# Variants of an antibody Fv against an AlpA family protein

The target is an AlpA family phage regulatory protein from Enterobacterales.

Target sequence: MDIGFTLPEVGLIREKTVLQYIAPVSRSTLWNWRKQGKFPAPCKMGDNTNGYRAKDLREWLAGLEVSGA

Starting Fv, with VH and VL each numbered sequentially: VH: QVQLVQSGAEVKKPGSSVKVSCKASGGSFSTHNIHWVRQAPGQGLEWIGRIVPVNGNTSYNQKFKGRATITADKSTSTAYMELSSLRSEDTAVYYCARATNRSPYYFAYWGQGTLVTVSS VL: QIQLTQSPSSLSASVGDRVTITCSASSSTYYAYWYQQKPGKAPKAWIYYTDELASGVPSRFSGSGSGTDYTLTISSLQPEDFATYYCQQLYLGIVTFGGGTKVEIK

Co-folded model of the target and the binder:
């Protein structure tokens, strides 16, 4: 388990980093969540690379409910 | 251009239920959260809950759990909020608000409000 | 459920004054959201993500803060800024609004 990743307050986070540390799911699951409005839309970083705004990821985290509530 | 048009004012007796509608036009309906917020006369804003129309997922302010039911009909691009067991303190203007797809808790667009009056 | 304390509940100020409104949360949050509401009207989105202005909001408005304490500032109050301002917080999927601050022009 990596120790030391801290979600920055600003900037773009690469999809690989999102899948590893923020939303630990498969790439296809993340894609489905985006289609369902359950995860923020990405920004293009150039070429075929997607990135996510740190601010959108932080809001997404704040929106997670406690299970069974 | 996003527009939210709500159903008209209602007068209800204590103990009854009310169902307010919110028809959205412009933009995608199914993937944007619809939130419901109320405001009693002379008072502040109070969040009731929200729905994600594509899958029907809902969350509620605990104060309204058991009394509020939020639903959506994708075929008509309409969200609904039903509040049961009405009391006089439920008299308020009820607003629907629509978030953006990147910020589901930023209420970028608001309906015009629906006055619900609960009196005997 | 977090508690939000918005201060002051009302204020009167002159055109040109610098006005500051505060919003304090009982638990640490990531962002504040602010809404402007004029009498008889629906609220309008004003500031999101603490410091980003909604479309059409004049640059005399700004937002700041982190953790539990957030502010909305009007650098030079104008007559059209008469309104009530509400802060909003998001915590564990639950939205809470502050009690509002009514801004009156002398």
């Amino acid at each position: 388990m990596d120790i030391g990743f801290t979600l920055p307050e600003v900037g773009l986070i690469r999809e690989k980093t999102v899948l590893q540390y923020i939303a630990p799911v498969s790439r296809s699951t993340l894609w489905n969540w985006r289609k369902q409005g359950k995860f923020p839309a990405p920004c293009k970083m150039g070429d075929n690379t997607n990135g996510y705004r740190a601010k959108d990821l932080r809001e997404w985290l704040a929106g997670l409910e406690v299970s069974g509530a | 251009q996003v527009q939210l048009v709500q159903s008209g004012a209602e007068v209800k007796k204590p103990g009854s239920s009310v169902k307010v509608s919110c028809k959205a036009s412009g933009g995608s309906f199914s993937t944007h959260n619809i939130h419901w917020v109320r405001q009693a006369p002379g008072q502040g804003l109070e969040w009731i809950g929200r729905i994600v129309p594509v899958n029907g997922n809902t969350s509620y302010n605990q104060k309204f759990k058991g009394r509020a039911t939020i639903t959506a009909d994708k075929s008509t691009s309409t969200a609904y909020m039903e509040l049961s067991s009405l009391r006089s303190e439920d008299t308020a203007v009820y607003y629907c608000a629509r978030a953006t797809n990147r910020s589901p808790y930023y209420f970028a667009y608001w309906g015009q409000g629906t006055l619900v009056t609960v009196s005997s | 459920q977090i508690q939000l304390t918005q201060s002051p509940s009302s204020l009167s100020a002159s055109v040109g004054d610098r006005v500051t409104i505060t919003c304090s949360a009982s638990s640490s949050t990531y962002y504040a959201y602010w809404y402007q509401q004029k009498p008889g009207k629906a609220p309008k989105a004003w500031i999101y993500y603490t410091d980003e202005l909604a479309s059409g909001v004049p640059s005399r408005f700004s937002g700041s803060g982190s953790g539990t304490d957030y502010t909305l500032t009007i650098s030079s109050l104008q007559p059209e800024d008469f309104a009530t301002y509400y802060c909003q917080q998001l915590y564990l999927g639950i939205v809470t609004f502050g009690g509002g601050t009514k801004v009156e022009i002398k």

All structures are predictions, and effects on binding are inferred from their computed interface scores rather than measured.

## 1. VH Arg102 to Thr

In CDR-H3 of the starting template, Arg102 forms a salt bridge with target Asp56 but lies against the like-charged target Arg53. The replacement leaves the score essentially unchanged and is not adopted. Threonine touches target Ala41 instead, and relief from repulsion may offset the lost bridge.

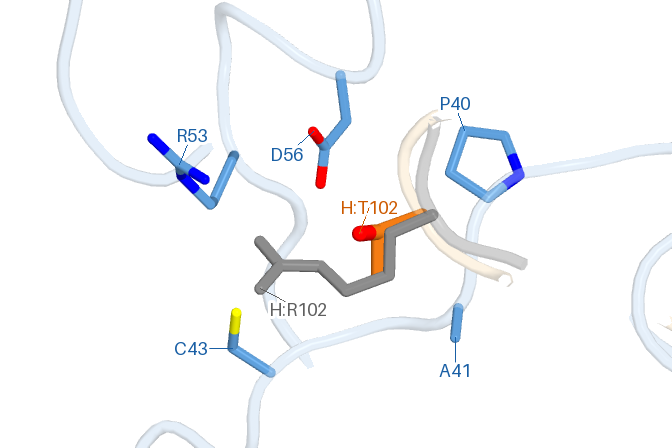
VH Arg102 (gray) to Thr (orange), with target Ala41, Arg53 and Asp56 (blue). Dashes in these pictures mark polar contacts in a single prediction; only those that persist from model to model count as bonds in the text.

## 2. VL Tyr30 to Ala

Tyr30 in CDR-L1 rests against target Arg58 and Ala62. The alanine variant is superior by the score and becomes the template. Only the Arg58 contact remains, so the ring appears dispensable, although the contacts do not explain the gain.

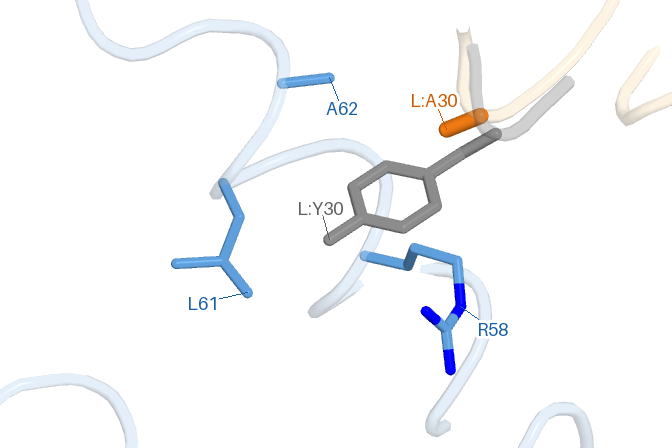
VL Tyr30 to Ala, with target Arg58, Leu61 and Ala62.

## 3. VH Tyr106 to Val

Tyr106 in CDR-H3 only grazes target Glu59. Valine is predicted to destabilize the complex greatly, and tyrosine stays. No reliable binding pose emerges. The ring may support the loop or the pairing of VH with VL.

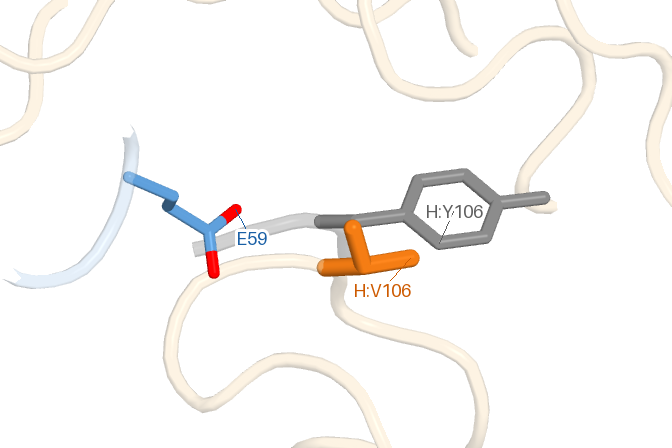
VH Tyr106 to Val, beside target Glu59.

## 4. VL Leu90 to Tyr

Leu90 in CDR-L3 sits against target Ala62 and Gly63. This variant is expected to be a weaker binder and is dropped. Tyrosine hydrogen-bonds to the target Glu59 backbone but leaves Gly63, as does VH Tyr105, and VH Ser59 loses its hydrogen bond to target Glu65. The larger ring probably shifts the interface.

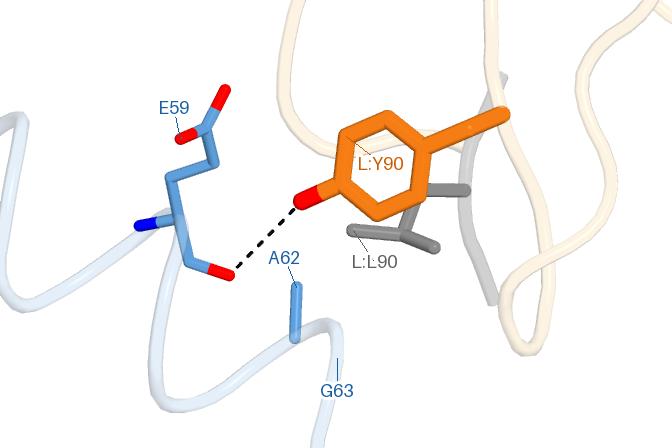
VL Leu90 to Tyr, with target Glu59, Ala62 and Gly63.

## 5. VL Gly93 to Leu

Gly93 in CDR-L3 shares a backbone hydrogen bond with target Ala62. Leucine is far inferior by the score, so the template stands. The complex cannot be modelled with confidence. Such a close backbone approach may leave no room for a large side chain.

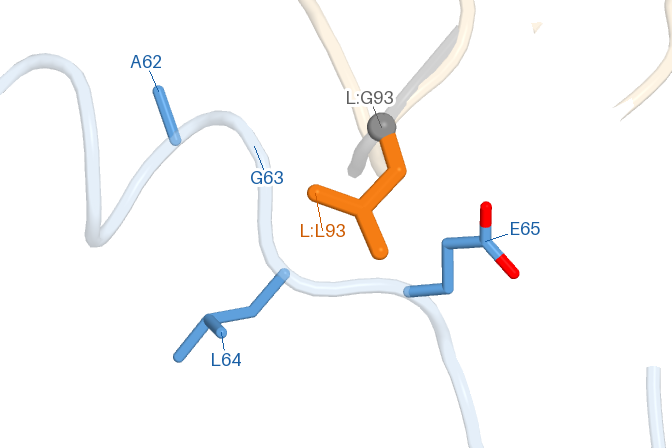
VL Gly93 to Leu, overlaid on the template's pose, with target Ala62 through Glu65.

## 6. VH Val52 to Leu, Asn55 to Asp and Arg102 to Thr

In CDR-H2, Val52 lightly touches target Gln36 and Gly37, and Asn55 grazes target Gln36 and Lys38. Arg102 still pairs with target Asp56, near Arg53. Together, the replacements are predicted to boost binding greatly, and all enter the template.

Leu52 and Asp55 both lie against Lys38, with Asp55 forming a salt bridge, while Thr102 makes only marginal contacts. Because Thr102 alone is neutral in trial 1, the gain probably comes from meeting the lysine's hydrocarbon stem and charge, though neither CDR-H2 replacement is isolated.

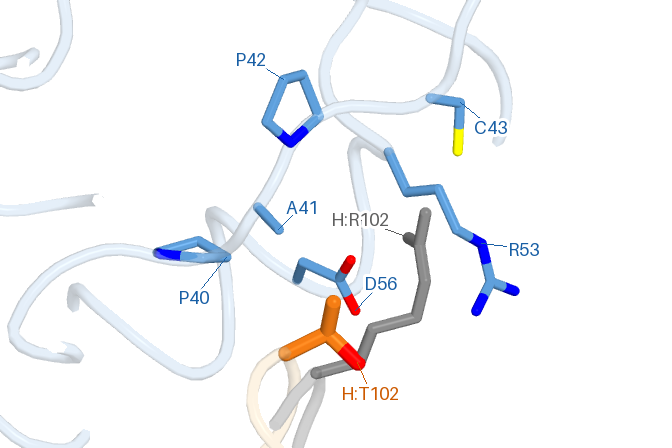
VH Arg102 to Thr, with target Pro40, Ala41, Arg53 and Asp56.

## 7. VH Leu52 to Tyr

Leu52 now contacts target Lys38. With tyrosine, the Fv is expected to be a much weaker binder, and leucine is retained. The ring loses Lys38 and merely brushes target Gly37, suggesting that it fits poorly beside this target loop.

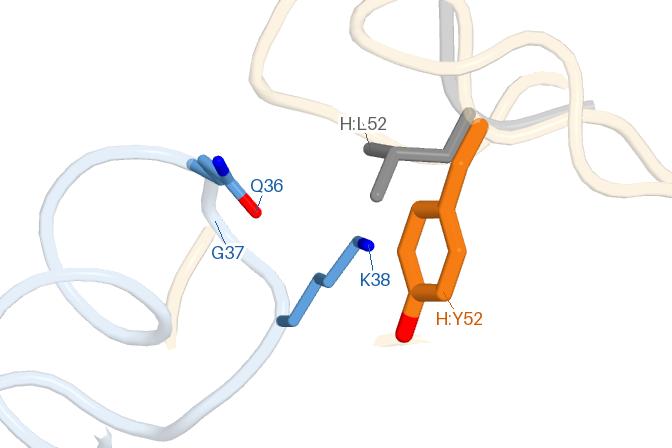
VH Leu52 to Tyr, with target Gln36, Gly37 and Lys38.

## 8. VH Ser103 to Thr

Ser103 in CDR-H3 hydrogen-bonds to target Glu59. The variant scores about level with the template, which is kept. The bond disappears while VH Thr102 gains contact with target Pro40, so the loss may be minor or compensated.

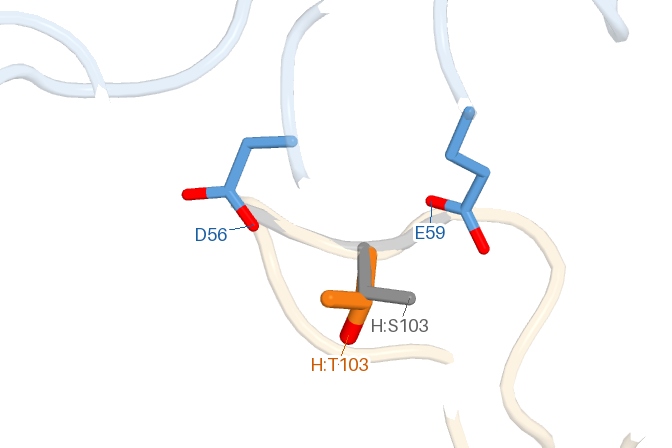
VH Ser103 to Thr, with target Asp56 and Glu59.

## 9. VL Tyr49 to Asn

Tyr49 in CDR-L2 spans Lys55, Asp56 and Glu59 on a target helix and hydrogen-bonds to Asp56. The replacement is predicted to diminish binding sharply and is rejected. Asparagine scarcely reaches these residues. Although polar, it is probably too short to cover the helix as the ring does.

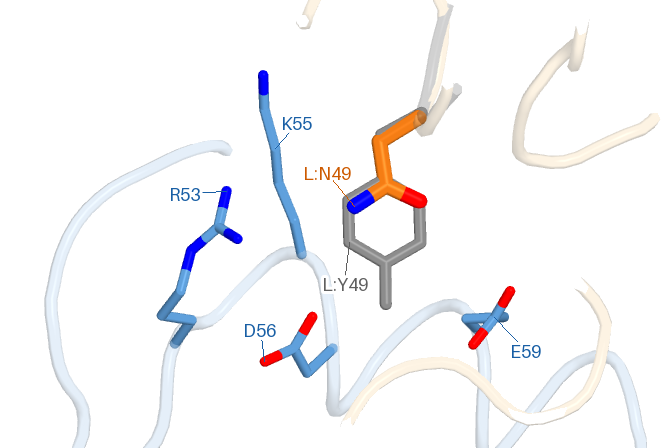
VL Tyr49 to Asn, with target Lys55, Asp56 and Glu59.

## 10. VH Leu52 to Gln, VH Asn101 to Lys and VL Tyr49 to Trp

Leu52 meets target Lys38, Asn101 in CDR-H3 skims target Phe39 through Ala41, and Tyr49 covers target Lys55, Asp56 and Glu59. By the score, the combination is far inferior, and none of it is kept.

Gln52 nearly loses Lys38, and Lys101 only brushes target Arg34 and Gly37. Trp49 stays on the helix but hydrogen-bonds to Glu59 instead of Asp56. Poorer packing at Lys38 would agree with trial 7, but the effects cannot be separated.

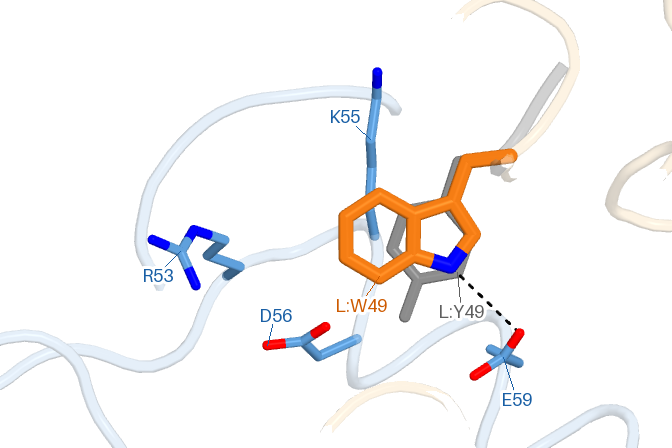
VL Tyr49 to Trp, with target Lys55, Asp56 and Glu59.

## 11. VL Tyr31 to Leu

Tyr31 in CDR-L1 contacts target Lys55, Arg58 and Glu59 and hydrogen-bonds to the Lys55 backbone. Leucine is predicted to stabilize the complex and joins the template. It keeps only the packing against Lys55 and Glu59, but VL Tyr49 gains a backbone hydrogen bond with Lys55, and VH Pro104 reaches Glu59. The smaller side chain may let its neighbors settle closer.

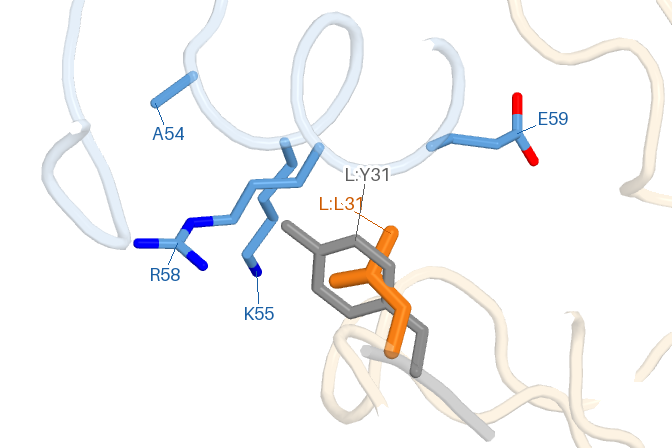
VL Tyr31 to Leu, with target Lys55, Arg58 and Glu59.

## 12. VH Thr31 to Ser, VL Tyr33 to Lys and VL Glu52 to Trp

Thr31 in CDR-H1 touches target Gln36, Tyr33 in CDR-L1 hydrogen-bonds to target Glu59, and Glu52 in CDR-L2 forms a salt bridge with target Lys55. A weaker binder is expected, so the template is unchanged.

Ser31 keeps its contact, Lys33 forms a salt bridge with Glu59, and Trp52 lies against target Arg53 and Lys55. The new charge pair may not repay the loss of the old one and of the tyrosine ring, though no single cause is established.

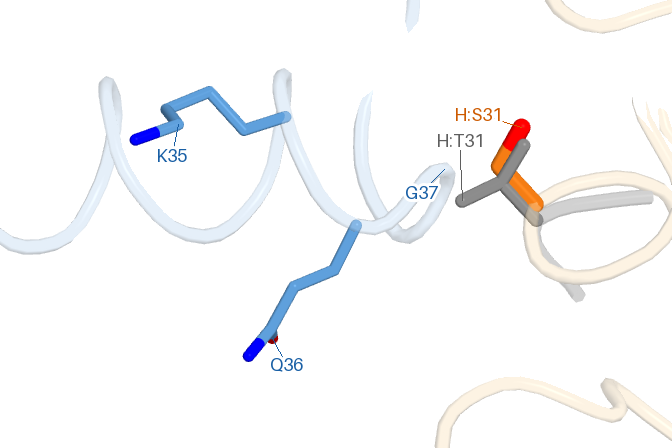
VH Thr31 to Ser, with target Lys35, Gln36 and Gly37.

## 13. VH Pro104 to Arg

Pro104 in CDR-H3 rests on target Glu59. Predicted binding is about the same with arginine, and proline remains. Arginine hydrogen-bonds to the backbone of target Gly37 and Phe39, while VL Leu31 loses target Lys55. That loss and the cost of ordering a flexible side chain may cancel the new bonds.

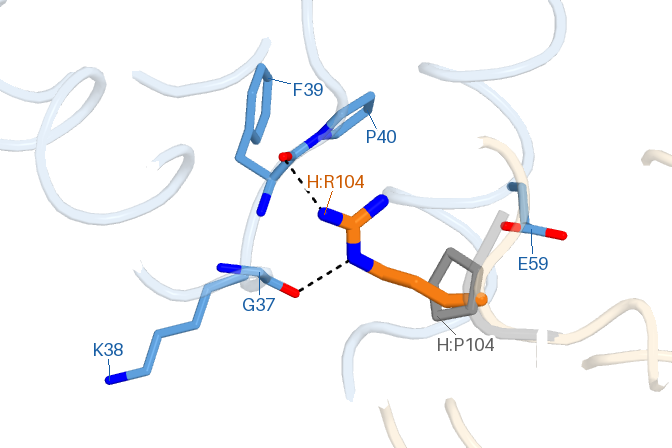
VH Pro104 to Arg, with target Gly37, Phe39, Pro40 and Glu59.

## 14. VL Leu90 to Phe

Leu90 still adjoins target Ala62 and Gly63. Phenylalanine is predicted to destabilize the complex severely and is discarded. As in trial 4, the ring contacts target Glu59 and Ala62, while the Gly63 contacts and the bond from VH Ser59 to target Glu65 vanish. Aromatic bulk seems unsuitable here, and tyrosine's hydrogen bond may have softened its penalty.

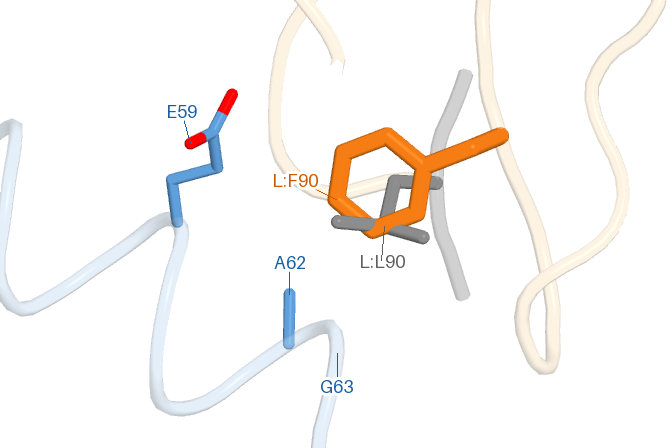
VL Leu90 to Phe, with target Glu59, Ala62 and Gly63.

## 15. VH Thr31 to Met, VH Ser103 to Leu and VL Gly93 to Phe

Thr31 contacts target Gln36, Ser103 hydrogen-bonds to target Glu59, and Gly93 pairs with the target Ala62 backbone. The set is predicted to diminish binding greatly and is not carried forward. No dependable pose is found. Trial 5 makes the loss of glycine a plausible cause, although the other replacements may contribute.

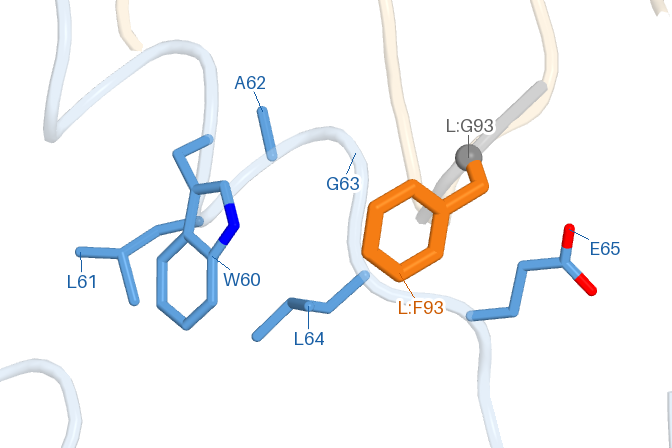
VL Gly93 to Phe, overlaid on the template's pose, with target Trp60 through Glu65.

## 16. VH Val54 to His

Val54 in CDR-H2 has only a glancing contact with target Gln36. The score hardly moves, and valine is kept. Histidine meets Gln36 more fully, but extra contact there apparently adds little.

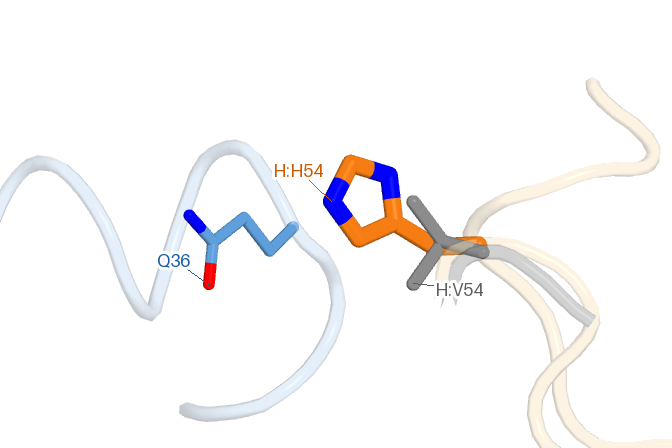
VH Val54 to His, beside target Gln36.

## Final design and target preferences

The best design is the template from trial 11, which has a confidently modelled interface and is far superior to the start by the score. It carries VH Val52 to Leu, Asn55 to Asp and Arg102 to Thr, with VL Tyr30 to Ala and Tyr31 to Leu.

Final Fv: VH: QVQLVQSGAEVKKPGSSVKVSCKASGGSFSTHNIHWVRQAPGQGLEWIGRILPVDGNTSYNQKFKGRATITADKSTSTAYMELSSLRSEDTAVYYCARATNTSPYYFAYWGQGTLVTVSS VL: QIQLTQSPSSLSASVGDRVTITCSASSSTALAYWYQQKPGKAPKAWIYYTDELASGVPSRFSGSGSGTDYTLTISSLQPEDFATYYCQQLYLGIVTFGGGTKVEIK

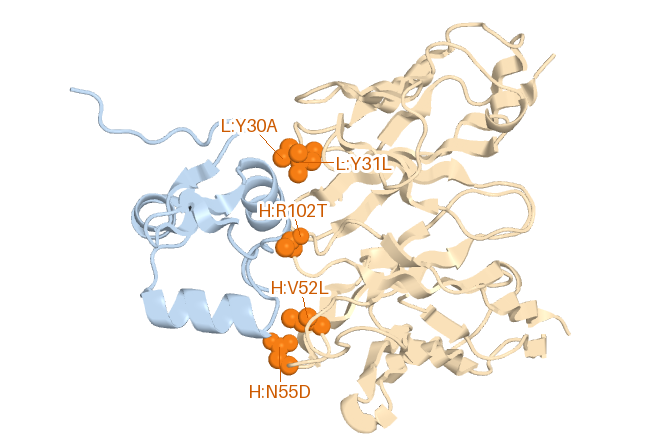
The final complex, with the target pale blue, the Fv pale orange and side chains that differ from the start as orange spheres.

At target Lys38, the predictions favor an aliphatic and an acidic partner, VH Leu52 and Asp55. Along the target helix from Lys55 to Glu59, they favor the hydrogen-bonding ring of VL Tyr49, with the smaller Ala30 and Leu31 in VL. The favored design also pairs Lys55 with the acidic VL Asp51 and Glu52, and Glu59 with the hydroxyl of VL Tyr33. Around target Ala62 and Gly63, the models prefer aliphatic VL Leu90 and the close backbone approach of VL Gly93.

The predictions argue against aromatic rings at VL 90, tyrosine at VH 52, bulk at VL 93, and small replacements for VL Tyr49 or VH Tyr106, even though the latter hardly contacts the target.